The target is a GAF domain-containing protein from Acidihalobacter, possibly a single domain of the full protein.

Target sequence: MSYDADFISRLIDASALIERHKSLDDAMGELAKMTAQLLSAERSSIMLLGEDEARDDIPAEATLRVYAHYGTMPKVAYEVATRINEGVSGHVAATGEPLLIPDIAQSSFAGKSRRRSGRGGSLISVPIRLGGKIIGVINVSNRTGGGSFTTRDLDLLNVFSMFMGQSIHVAQLQNVLRSRFLQLALALEHKSGGSRDTPLSPDPVHLAKIVAKTIYRNSRRAGSVPARSWGWPPR

The starting design is an 80-residue helical minibinder, and modelling cannot place it on the target with confidence.

Starting sequence: MKKTSKELYKEAKKVVSTPPEGDDIESVRKKIKEYDKIRDEIYEKIESGDFEDLRQLIHLLLLSSVMSKYLEQKLKKLKK

Every structure and binding outcome here is computed, not measured. Each mutant is made from the best design so far, the incumbent, and compared with it. Edits always name binder residues.

L63 lies in the binder's third helix, with no dependable contacts yet. Can I order L63I without expecting to lose binding?

Prediction: Yes, binding should hold steady. The placement stays uncertain, so contacts offer no explanation, and the incumbent stays.

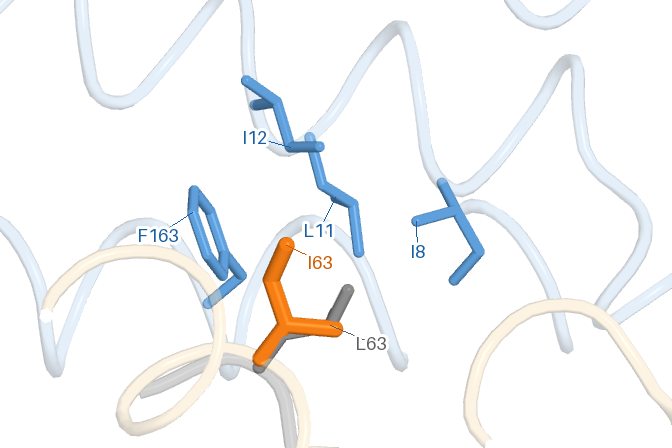
L63I near target I8, L11, I12 and F163, with the old side chain gray, the new one orange and target residues blue. These views use one predicted model apiece and draw its polar contacts as dashes; only those that persist from model to model count as bonds in the text.

Binder Y70, also in helix 3, likewise has no known partners. Is Y70F predicted to be a stronger binder?

Prediction: No, it is weaker, and tyrosine stays. The edit removes a hydroxyl, but with neither design reliably placed, its role is unclear.

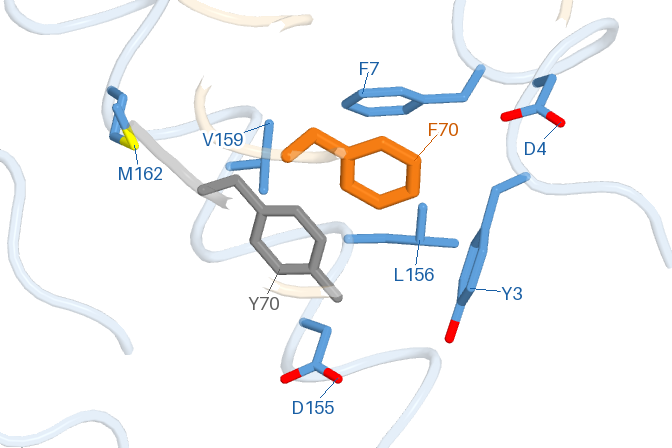
Y70F near target Y3, D155, V159 and M162.

Binder V16 sits in helix 1, its contacts also unresolved. Does V16L outperform the incumbent at modelled binding?

Prediction: Yes, it outperforms and becomes the incumbent. The binder now has a credible position, with L16 against target I8. Leucine's longer reach may help seat it.

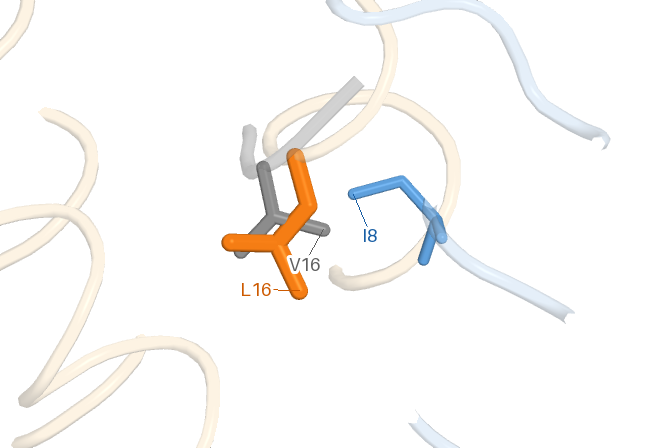
V16L beside target I8.

Binder L62, in helix 3, rests against target F163, Q166 and S167. Compared with the incumbent, does L62F improve predicted binding?

Prediction: No, binding declines sharply and the placement becomes unreliable. A broad, rigid ring probably fits this partly polar spot poorly. The edit is dropped.

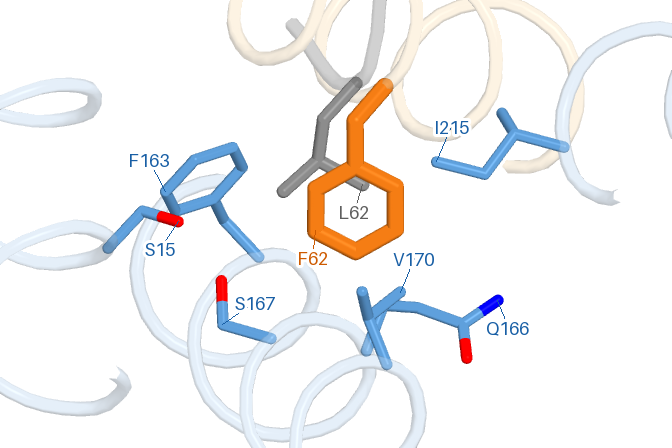
L62F near target S15, F163, Q166 and S167.

Binder E47, in helix 2, has a hydrogen bond involving backbone with target K209. Can I order E47S without expecting to lose binding?

Prediction: No, binding likely drops, so glutamate stays. Serine only grazes K209. Losing the hydrogen bond, and a negative charge near that lysine, may be the cost.

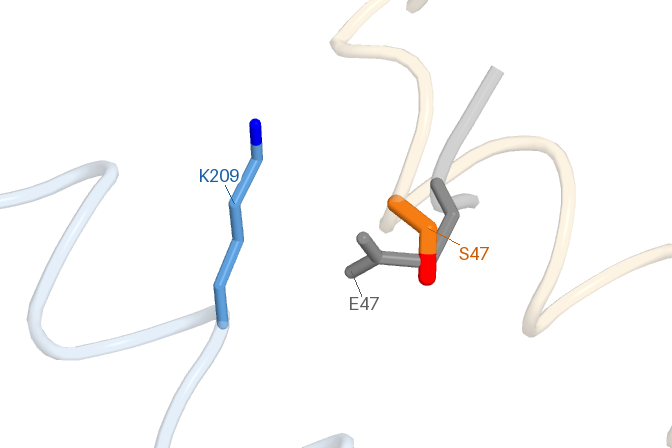
E47S beside target K209.

Binder L63 now nestles against target I8, L11 and F163. Is L63N predicted to be a stronger binder?

Prediction: No, it is far weaker and is discarded. No convincing arrangement remains, probably because this oily patch offers asparagine's amide no hydrogen-bond partners.

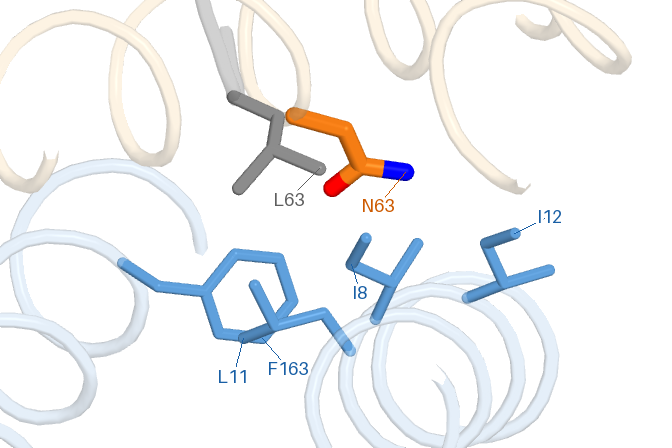
L63N near target I8, L11, I12 and F163.

Binder K74, in helix 3, brushes target M1 and D155. Does K74A outperform the incumbent at modelled binding?

Prediction: No, it underperforms and is set aside. The binder shifts: A74 meets target S2, while binder L16 leaves target I8 and binder H59 leaves target S15. Lysine's charge near D155 may help hold the register, though so much movement obscures the cause.

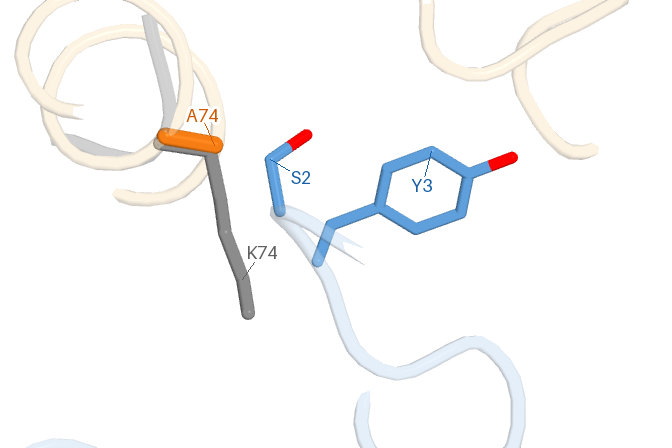
K74A near target S2 and Y3, with the old binder laid onto the new pose.

Binder H59, in helix 3, hydrogen-bonds to target S15 and lies against S15 and A16. Compared with the incumbent, does H59R improve predicted binding?

Prediction: Yes, binding improves, and R59 is carried forward. Arginine keeps the packing and trades the hydrogen bond for a salt bridge with target E19. Its length and positive charge seem to suit this acidic neighbor.

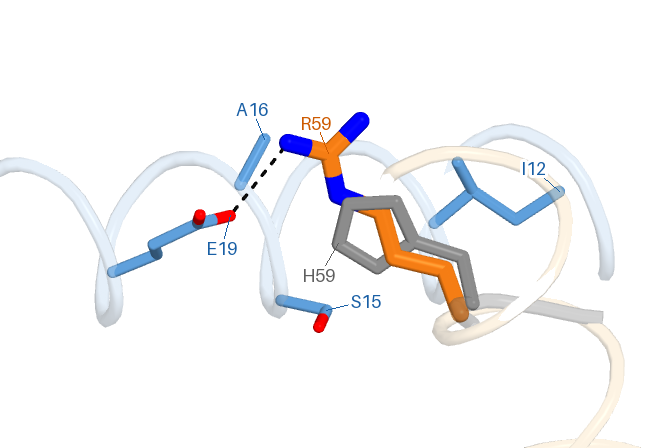
H59R beside target I12, S15, A16 and E19.

With R59 in place, binder L63 touches target I8, L11, I12 and F163. Can I order L63I without expecting to lose binding?

Prediction: Yes, binding should hold steady, and the incumbent stays. Isoleucine loses I8 but keeps the rest, so the patch appears to accept either hydrophobic shape.

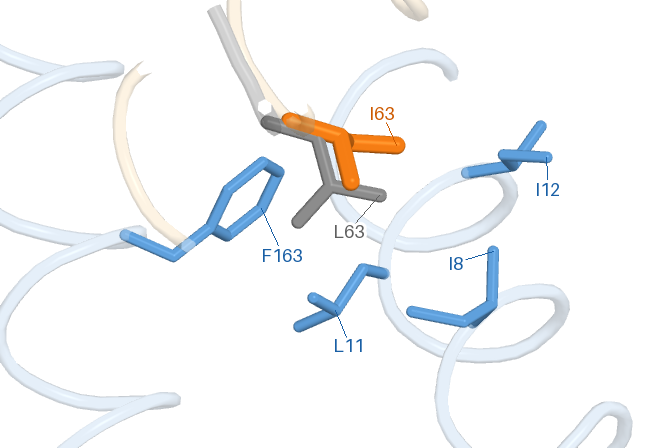
L63I among target I8, L11, I12 and F163.

Binder S17, in helix 1, sits against target D4 and A5, and binder K69, in helix 3, against target M162. Is S17F+K69R predicted to be a stronger binder?

Prediction: No, it is weaker, and neither edit is kept. F17 spreads across target A5, I8, S9 and I12, but binder L16 loses I8. R69 leaves M162 and only skims target Q166 and N218. Either crowding by the ring or the lost methionine contact could be responsible.

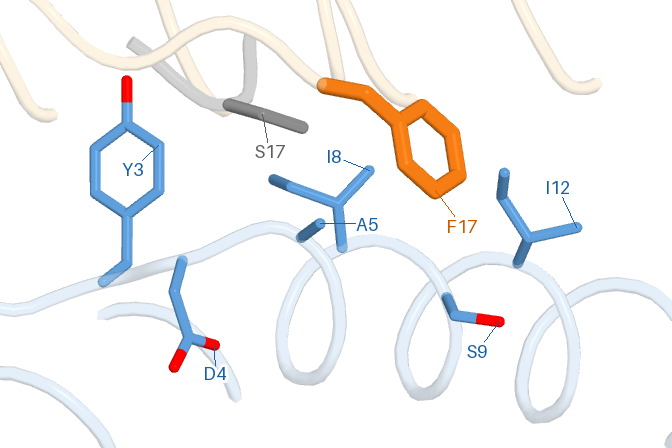
S17F near target D4, A5, I8, S9 and I12.

In helix 1, binder K13 hydrogen-bonds to target S9, and L16 leans on target I8. Does K13L+L16V outperform the incumbent at modelled binding?

Prediction: No, it underperforms and is dropped. L13 cannot replace the hydrogen bond and hardly reaches target I8 and I12. V16 exchanges its I8 packing for a backbone hydrogen bond with target Y3. Both losses could matter.

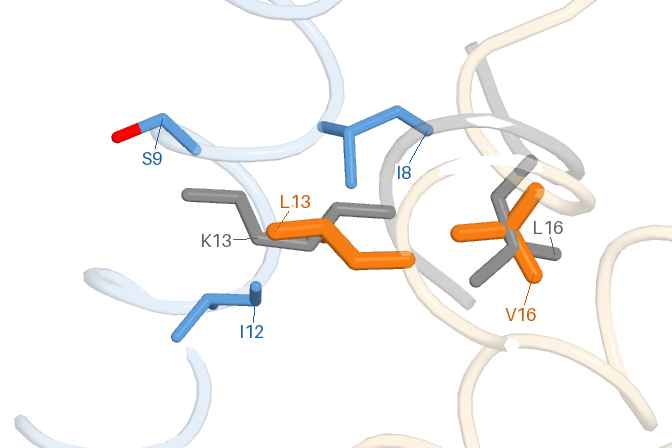
K13L and L16V near target I8, S9 and I12.

Binder L62 contacts target F163, Q166, S167, V170 and I215, while E72, also in helix 3, has no lasting partner on the target. Compared with the incumbent, does L62K+E72Q improve predicted binding?

Prediction: Yes, binding improves, and both edits are kept. K62 hydrogen-bonds to target S15 and S167, forms a salt bridge with E19, and still lies along Q166, V170 and I215. Q72 remains out of contact. A flexible chain with a charged tip plausibly suits this mixed surface better than leucine or phenylalanine, but the two edits are not tested apart.

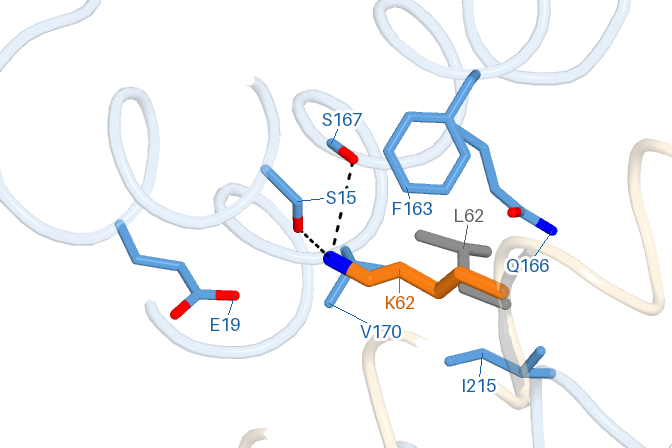
L62K among target S15, E19, Q166, S167, V170 and I215.

Binder L16 now only grazes target Y3 and I8, and I58, in helix 3, rests on target A208. Can I order L16K+I58V without expecting to lose binding?

Prediction: No, binding likely drops steeply, and the mutant is discarded. Its position can no longer be trusted. A charge near I8, a shorter side chain at A208, or both may be to blame.

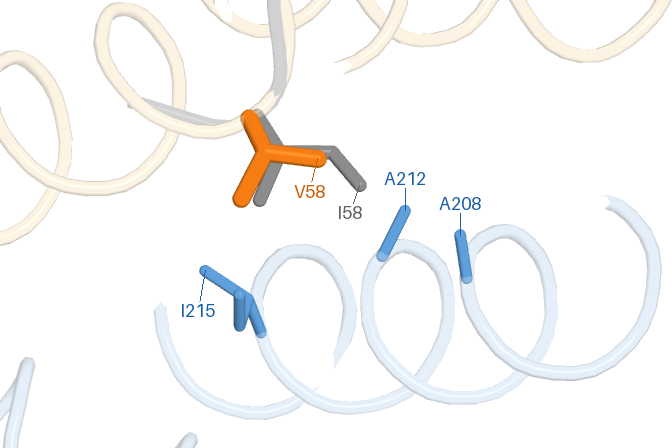
I58V near target A208, A212 and I215, with the mutant laid onto the earlier design's pose.

In the incumbent carrying K62 and Q72, binder L63 meets target I8, L11 and F163. Is L63I predicted to be a stronger binder here?

Prediction: Yes, stronger, and I63 is adopted. Its partners are unchanged, so they do not explain the gain. Elsewhere, binder R39 gains a hydrogen bond to target S219, and binder K62 gains a backbone hydrogen bond with target Q166 while losing its salt bridge. The value of this previously neutral edit seems to depend on its surroundings.

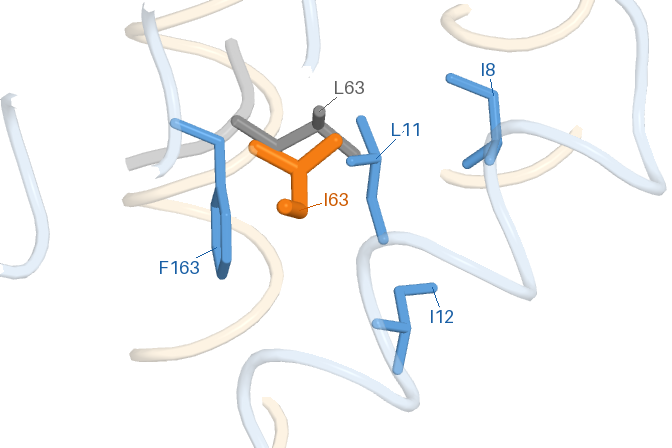
L63I among target I8, L11, I12 and F163.

Binder Y35, in helix 2, packs against and hydrogen-bonds to target Y3, while binder I58 touches target A208. Does Y35L+I58L outperform the incumbent at modelled binding?

Prediction: Yes, it outperforms, and both edits go forward. L35 makes no steady contact, but binder P20 settles against target M1 and Y3. L58 moves onto target V211 and A212. Better hydrophobic fit at either site could account for the gain.

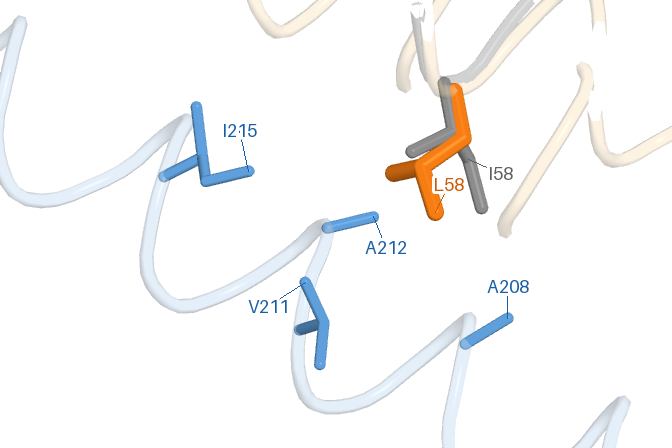
I58L near target A208, V211, A212 and I215.

Binder P19, in the loop after helix 1, lies against target M1 and Y3. Compared with the incumbent, does P19Y improve predicted binding?

Prediction: No, binding declines sharply, so proline stays. Y19 instead meets target R152 and D155, while binder P20 loses M1 and Y3 and binder S17 loses target A5. Proline's rigidity probably shapes the loop to fit the target's N-terminus.

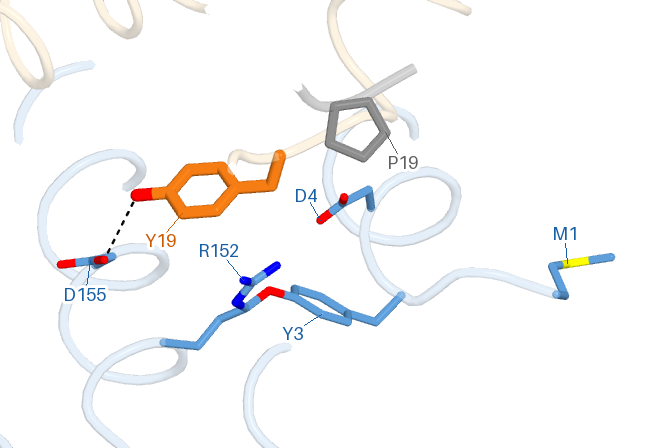
P19Y near target M1, Y3, R152 and D155.

Binder Y43, in helix 2, covers target A212, K213 and Y216. Can I order Y43W without expecting to lose binding?

Prediction: Yes, binding should hold steady, and the incumbent stays. Tryptophan covers the same residues, though binder R39 loses its hydrogen bond to target S219. Either aromatic ring appears to serve.

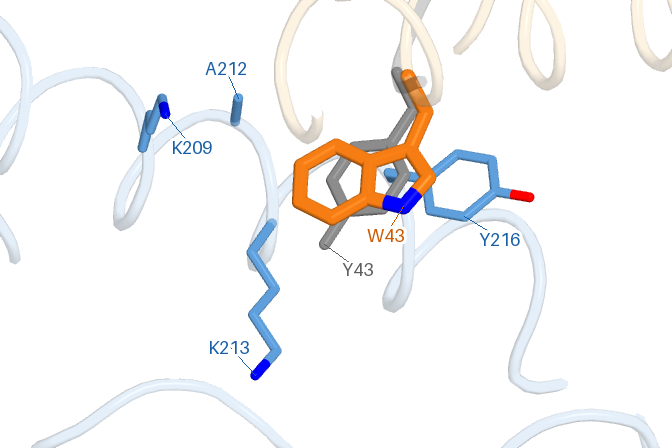
Y43W beside target A212, K213 and Y216.

Binder L16 still makes only glancing contact with target Y3 and I8. Is L16A predicted to be a stronger binder?

Prediction: No, it is weaker, and leucine stays. Alanine brushes the same residues, so local contacts explain little. Farther off, binder D40 loses its salt bridge with target R220. Leucine's bulk may help position the helices, which would also fit valine's poorer showing.

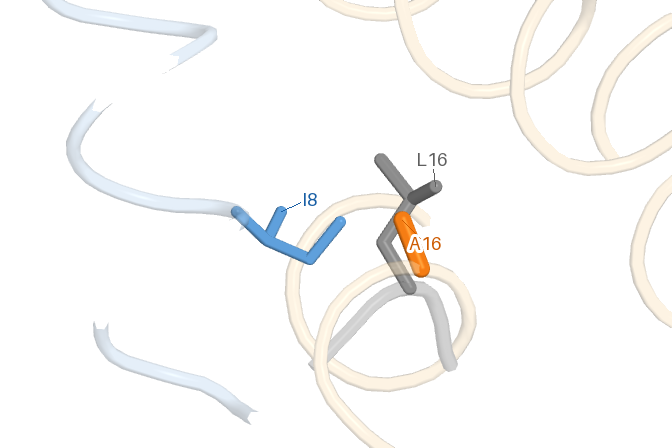
L16A beside target I8.

The best design overall carries V16L+Y35L+I58L+H59R+L62K+L63I+E72Q. It is predicted to bind far better than the start, with a confidently modelled interface.

Final sequence: MKKTSKELYKEAKKVLSTPPEGDDIESVRKKIKELDKIRDEIYEKIESGDFEDLRQLLRLLKISSVMSKYLQQKLKKLKK

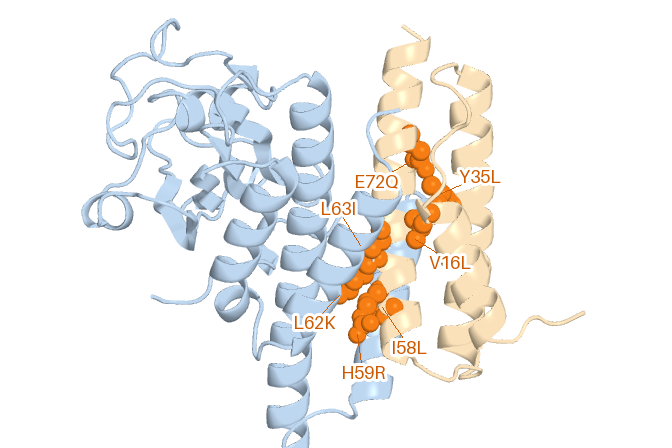
The final complex, with the target pale blue, the binder pale orange and side chains that differ from the start as orange spheres.

The predictions favor a hydrophobic face on binder helix 3. I63 meets target L11, I12 and F163, while V66 and M67 extend the cover to target Y3, I8, V159 and M162. Binder L54, L58 and L61 line target V205, A208, V211 and A212. Tyrosine is preferred at binder 70, where it ends up hydrogen-bonded to target D155.

Beside that face, long, positively charged side chains fare well: binder R59 pairs with target E19, and binder K62 lies along target Q166 and I215. On helix 2, the models favor an aromatic at 43 against target A212, K213 and Y216, with binder R39 and D40 making polar contacts to target Y216, S219 and R220. At the target's N-terminus they favor binder P19 and P20, with leucine at 16.

The predictions argue against asparagine at binder 63, phenylalanine at 62 or 70, tyrosine at 19, a smaller residue at 16, and shortening E47 or K74. The pairs S17F+K69R, K13L+L16V and especially L16K+I58V are also disfavored, although no edit's share within a pair is measured.